# Editing a helical minibinder against a winged helix-turn-helix regulator

The target, a winged helix-turn-helix transcriptional regulator from Luteibaculum oceani (possibly one domain of it): MRGMEEKVFRALADEHRRKLLKLIHDAKREYNLSELSELFPMTRQGLSKHLSKLIGADLIQVRFEGREKFFRANIEPLEFVGSWLGDFGISSSNEWKQNEIADPDNKRTKPNSFLDFIESQNQ

The starting binder, 67 residues long: SLKKLSKEQALDAIFAAMKIFVDIVDEGEELDKKLGNPDGKLTDEAYDKGMALMKESFKEIGEALNN

Modelled complex:
Amino acid sequence: MRGMEEKVFRALADEHRRKLLKLIHDAKREYNLSELSELFPMTRQGLSKHLSKLIGADLIQVRFEGREKFFRANIEPLEFVGSWLGDFGISSSNEWKQNEIADPDNKRTKPNSFLDFIESQNQ
Amino acid sequence: SLKKLSKEQALDAIFAAMKIFVDIVDEGEELDKKLGNPDGKLTDEAYDKGMALMKESFKEIGEALNN
């Protein structure tokens, strides 16, 4: 089913969603909506829409504490992006050339998380 | 032709390709709504076309990175 891959690409296609995901991931903590709204220069409605798309792609997970929602980053779906990019020779660990003697069970070098690739470029 | 890409240029190109994919699918969705097509035929066609274009863009980026 192509739906999850589309959701991940769609979620990552917007600059604001990428920054939001990176901020939550780098902080290594959960945020509620009020905290995120203080960190991002957008309306709560706009922020909620971005979170909804990230949740739909499983890039953000929600935990309830009472009636309050807490958001945390989940980088597992980025595995598909890293795998895709690795198939085209785009890798954070051996980025310019793919090893032609690659193990058939492990064609991609580790780590090949797309989030790691983004972080390696962000200077 | 750009034979070499920096990692920053490659990242910009990757996200640009993703945005083009989303724009193509969104256009298909808008057309289906405008024309009253509940089965989403134009959206499905836009997805297939957009995915193919995005894959070709990734292929070109990888070639430019690896020469």

The site combined a charged helical stretch of the target (R2, E5, E6, R10), a hydrophobic patch (F9, W84, L85, F88), and loop residues including I90, F114 and I118. The binder met it with two helices. Each round made one edit to the incumbent, the best design so far. All structures and outcomes here are a model's predictions, plausible but untested by experiment.

## Helix 2, from target R2 to F88

In round 1, the model suggested that Y47F left affinity lower than before. Both rings packed on target R2 and E6, while the binder's distant K7 lost its packing on target E95 and Q121. The hydroxyl may have suited this charged neighborhood, but the local contacts did not explain the drop.

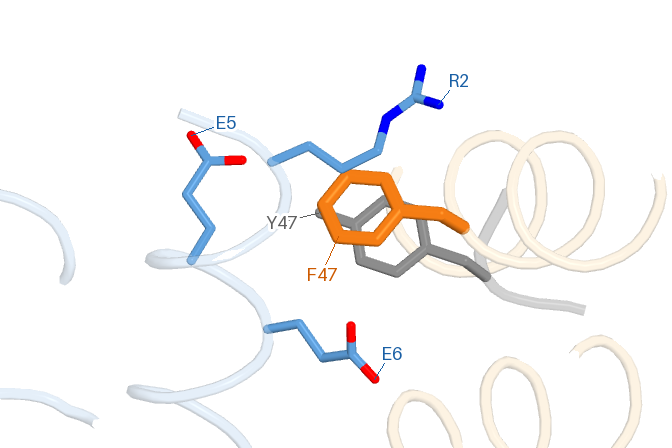
Y47F beside target R2, E5 and E6, with the old side chain gray, the new one orange and target residues blue. Only one of the repeated predictions is pictured each time, with dashes for its possible hydrogen bonds; the description keeps to bonds found in a majority of the models.

Round 2 computed Y47N against the incumbent, and the outcome was negative for binding. Asparagine kept the packing on target R2 but not E6. The pose shifted, and binder K7 and E8 lost their hold on target Q121. The short amide probably filled the space poorly, so Y47 stayed.

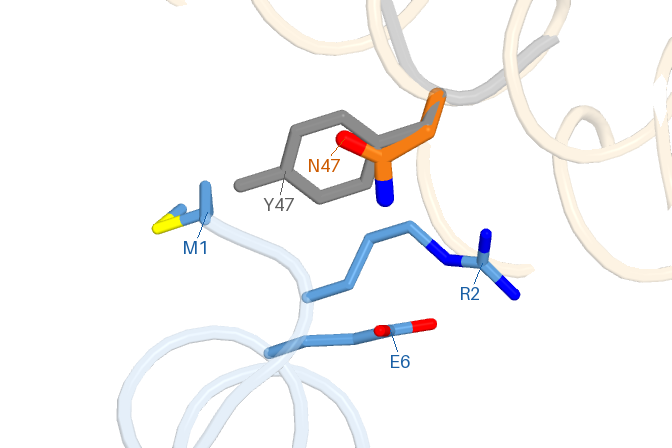
Y47N near target M1, R2 and E6, with the old binder laid onto the new pose.

Per the model, M54F in round 3 moved binding sharply downward. Methionine had packed on target F9 and W84, whereas the variant could not be placed reliably. A flexible chain can bend to fit among aromatic rings, and a rigid phenyl group was perhaps too bulky.

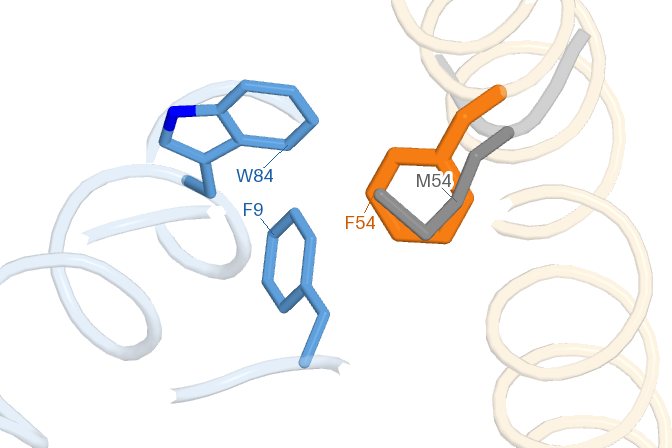
M54F with target F9 and W84.

Round 4 set F58R against the incumbent: predicted to be much weaker. Phenylalanine had rested on target W84, L85 and F88, and with arginine the model found no convincing arrangement. The likely cause was the cost of burying a charge in that greasy patch.

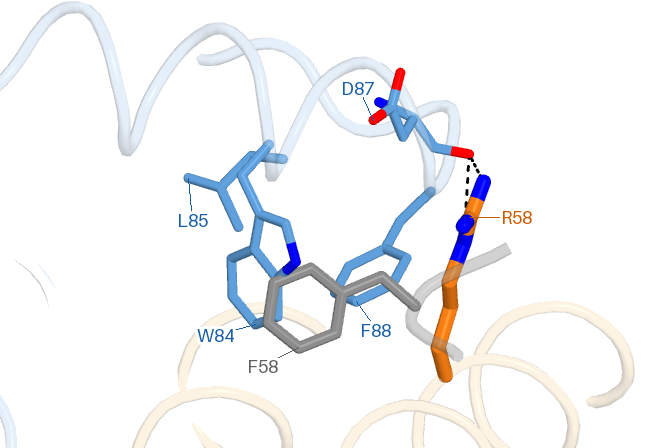
F58R among target W84, L85, D87 and F88.

## Helix 1 and the polar edges

For round 5, the model suggested that K7R raised affinity. Lysine had packed on target E95, W96 and Q121, with a salt bridge to E95. Arginine instead hydrogen-bonded to the backbone of target S91 and kept the Q121 packing, while its own backbone also bonded to Q121. Its long, donor-rich side chain plausibly suited the exposed loop backbone. K7R was carried forward.

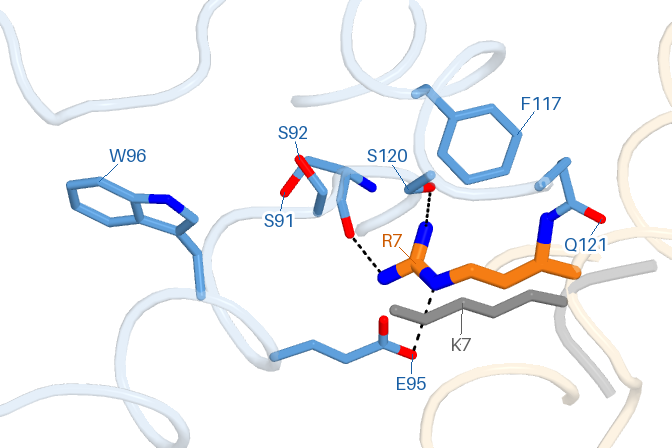
K7R with nearby target residues, including S91, E95, W96 and Q121.

E29F, in round 6, was computed to be positive for binding. Binder E29 had formed a salt bridge with target R10 in the starting design, but in the incumbent it sat near the like-charged target E6. Phenylalanine made no lasting contact, and binder L11 came off target F114, so the gain probably reflected relief from repulsion. This variant became the incumbent.

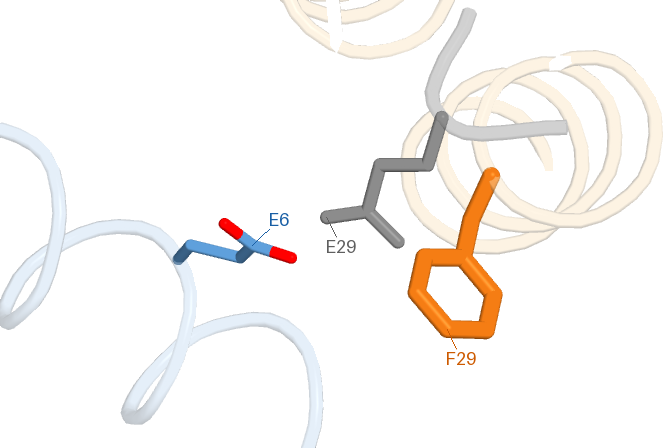
E29F next to target E6.

After F29K in round 7, modelled binding moved upward. Where phenylalanine had found no stable partner, lysine formed a salt bridge with target E6, though it also lay near the positive target R10. Acidic, neutral and basic residues had scored in rising order here, which suggested that E6 set the preference. The incumbent now carried R7 and K29.

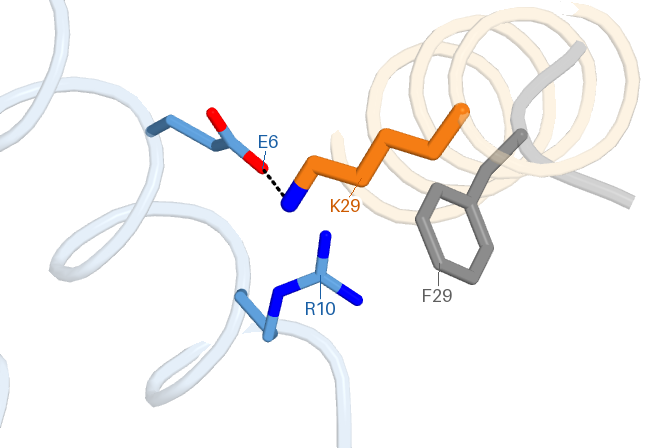
F29K with target E6 and R10.

Round 8 compared V22R with the incumbent: weaker, by prediction. Valine had packed on target R10. Arginine added target A13, and binder M18, K19 and F21 gained packing too, but the new charge lay close to target R17. Repulsion or a poor fit may have outweighed the extra contact, and V22 was retained.

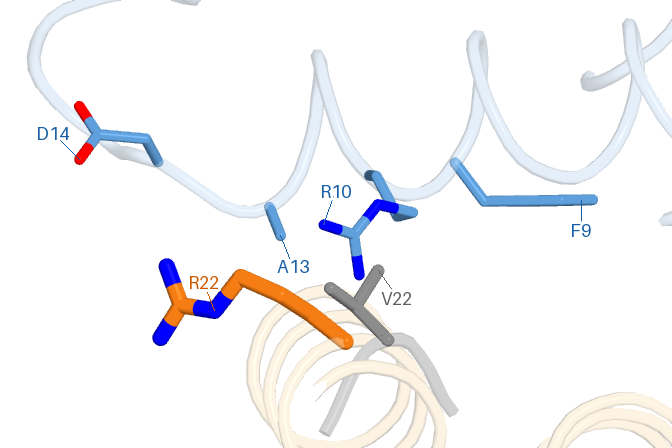
V22R near target F9, R10, A13 and D14.

## Along the flanks of both helices

The model suggested that I61M, in round 9, left affinity where it was. Isoleucine had packed on target I90, which methionine only grazed. Snug packing from this position seemed to matter little, and the incumbent stood.

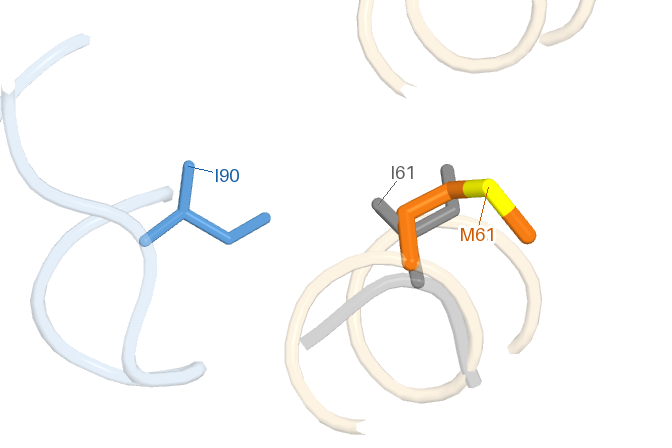
I61M beside target I90.

In round 10, the computed outcome of V22I was flat for binding. Isoleucine kept valine's contact with target R10 and reached target F9, while binder M18 lost target F114 and binder F21 lost target E6. The extra carbon appeared to fit without net benefit, so it was not adopted.

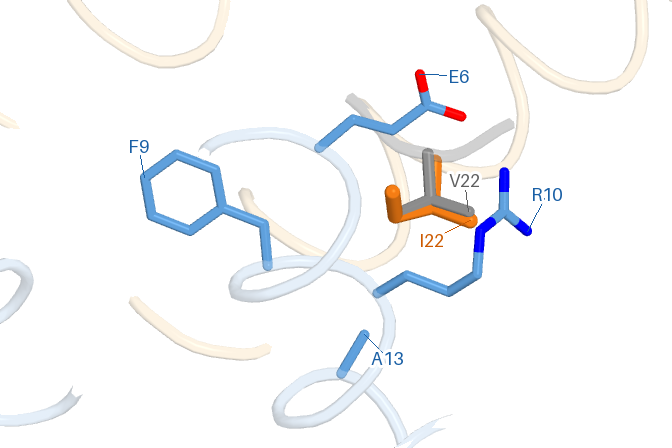
V22I with target E6, F9, R10 and A13.

Round 11 brought E60K, and predicted binding moved neither up nor down. Neither side chain made sustained contact with the target, which probably explained why a full charge reversal went unnoticed. E60 stayed.

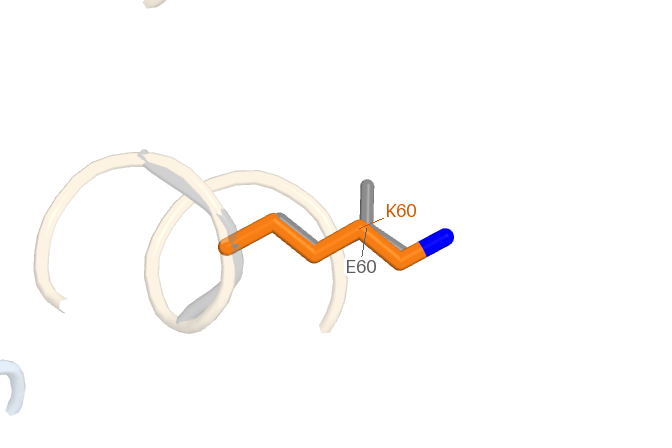
E60K, with no target residue close enough to be drawn.

Round 12 put Y47I against the incumbent: about equivalent in the model. By now tyrosine packed on target R2 and hydrogen-bonded to its backbone and to target E5. Isoleucine simply packed on R2 and E6. Elsewhere, binder M18 traded target F114 for L12, binder M51 gained target E5 and F9, and the salt bridges from binder K29 and D44 disappeared.

Repacking may have offset the lost polar contacts. Tyrosine stayed, but its hydroxyl was evidently dispensable in this background, and the contacts did not reveal why phenylalanine had fared worse in the earlier one.

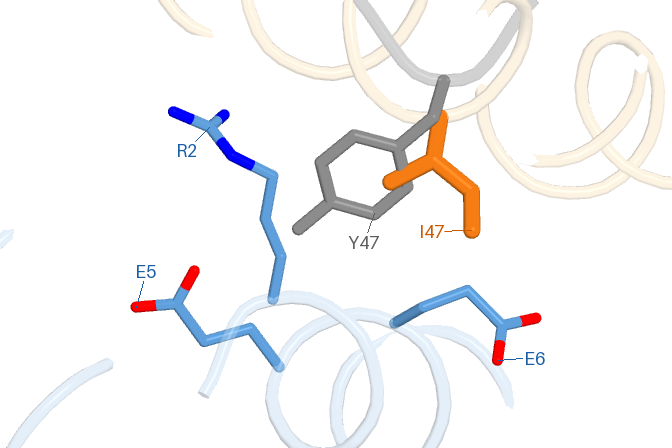
Y47I alongside target R2, E5 and E6.

In round 13, the model suggested that V25H left affinity about unchanged. Valine had only brushed target E6. Histidine packed against it, but binder K29 lost its salt bridge to that same glutamate. One interaction seemed to replace the other, and the edit was dropped.

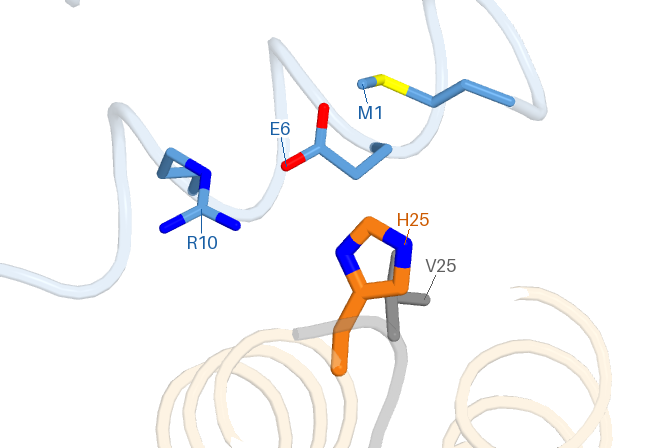
V25H near target M1, E6 and R10.

## Around target F88 and the C-terminal loop

Computed against the incumbent, F58L in round 14 was neutral for binding. Leucine kept phenylalanine's contacts with target W84, L85 and F88 and added I90. Binder M18 and V22 gained packing, while binder K59 left target F88. Taken with F58R, this implied a need for hydrophobic bulk, aromatic or not. F58 remained.

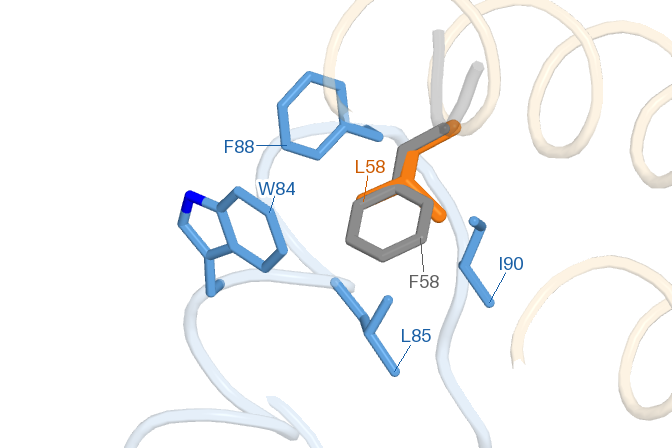
F58L among target W84, L85, F88 and I90.

Per the model, K59A in round 15 moved binding in neither direction. Alanine still packed on target F88, as lysine had, so the long chain and its charge probably added little. The incumbent kept K59.

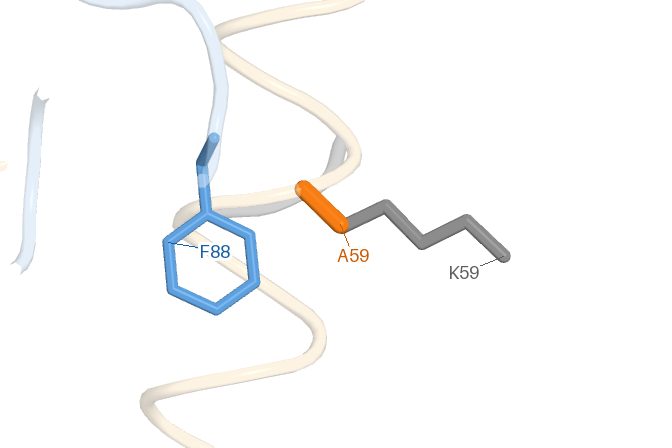
K59A beside target F88.

Round 16 weighed L11K against the incumbent: predicted to be comparable. Leucine had by then lost its steady contacts with the target. Lysine packed on target F117 and hydrogen-bonded to the E119 backbone, and binder I14 also gained F117, but binder F15 and M18 lost target F114. This looked like an even exchange along the loop, and L11 stayed.

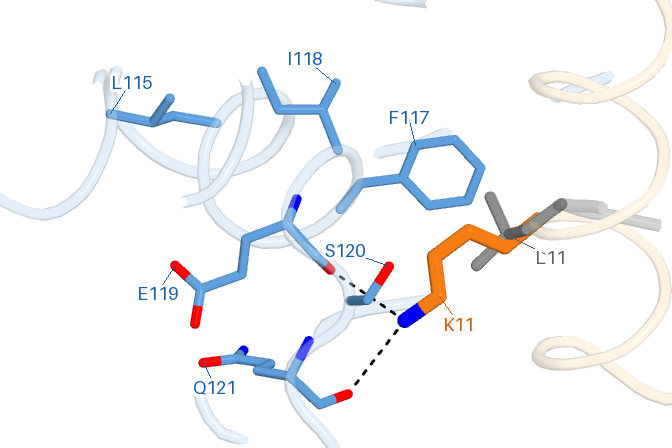
L11K by the target loop, including F117, I118, E119 and Q121.

## Binder position 22, against target R10

For round 17, the model suggested that V22L left affinity far lower than before. Leucine added target F9 to valine's R10 contact, and binder M18 and F21 lost target F114 and E6, just as with isoleucine. Apart from binder I14 gaining target F117, the contacts matched, so they did not explain the gap. Shape may have mattered, since valine and isoleucine branch at the beta carbon and leucine branches farther out.

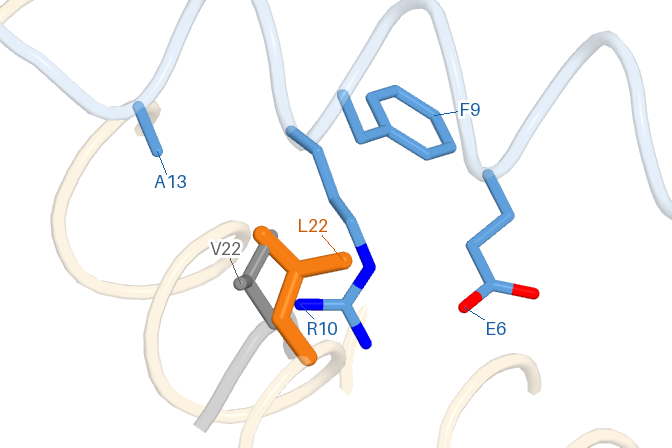
V22L with target E6, F9, R10 and A13.

Round 18 computed V22Q against the incumbent, with a strongly negative outcome for binding. Valine's packing on target R10 gave way to a complex too uncertain to interpret. Glutamine, like arginine and leucine, lacks a beta branch, consistent with a preference for compact hydrophobic bulk near the backbone. V22 was kept.

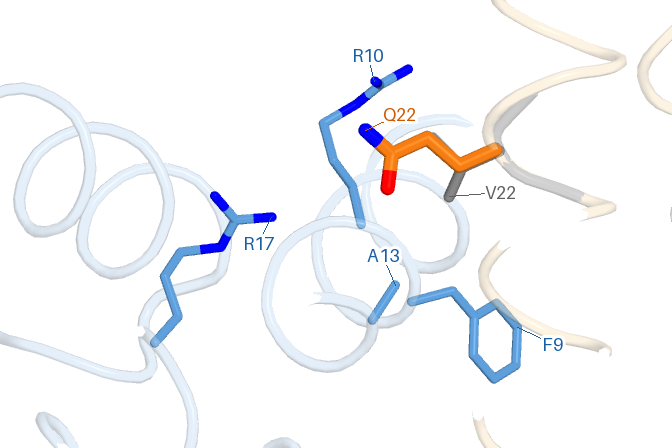
V22Q near target F9, R10, A13 and R17, with the variant laid onto the earlier design's pose.

## What this target wants

The best design was the round 7 incumbent, K7R+E29K relative to the start. It was predicted to bind far better than the starting binder, with a confidently modelled interface.

Its sequence: SLKKLSREQALDAIFAAMKIFVDIVDEGKELDKKLGNPDGKLTDEAYDKGMALMKESFKEIGEALNN

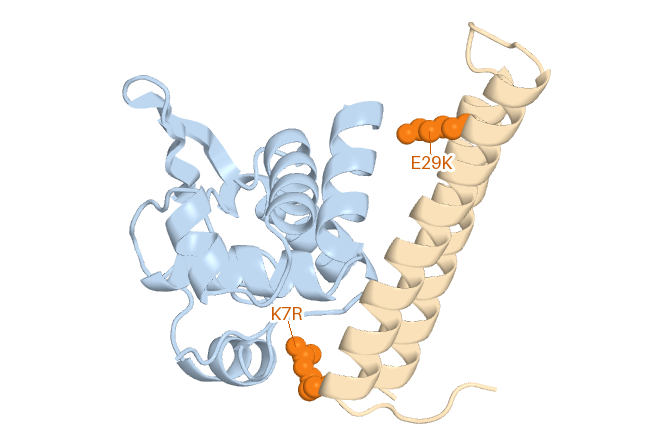
The final complex, with the target pale blue, the binder pale orange and the side chains that differ from the start as orange spheres.

The predictions favored a hydrophobic center, with methionine at binder position 54 against target F9 and W84, and phenylalanine or leucine at 58 against target W84, L85 and F88. Binder I14, F15, M18, F21, M51 and L65 extended that packing but were never edited. Position 22 did best with valine or isoleucine against target R10.

At the edges, the model preferred arginine at binder position 7, reaching the target S91 backbone, and lysine at 29, facing target E6. Tyrosine or isoleucine served at 47. Unedited salt bridges joined binder D26 to target R10, and binder D44 and D48 to target R2. Positions 11, 25, 59, 60 and 61 each tolerated the substitution tried.

The predictions argued against arginine at binder position 58, phenylalanine at 54, glutamate at 29, and leucine, glutamine or arginine at 22. Phenylalanine and asparagine at 47 were also disfavored. Extra contacts alone were a poor guide to predicted binding, since several edits gained them and only broke even or fell behind.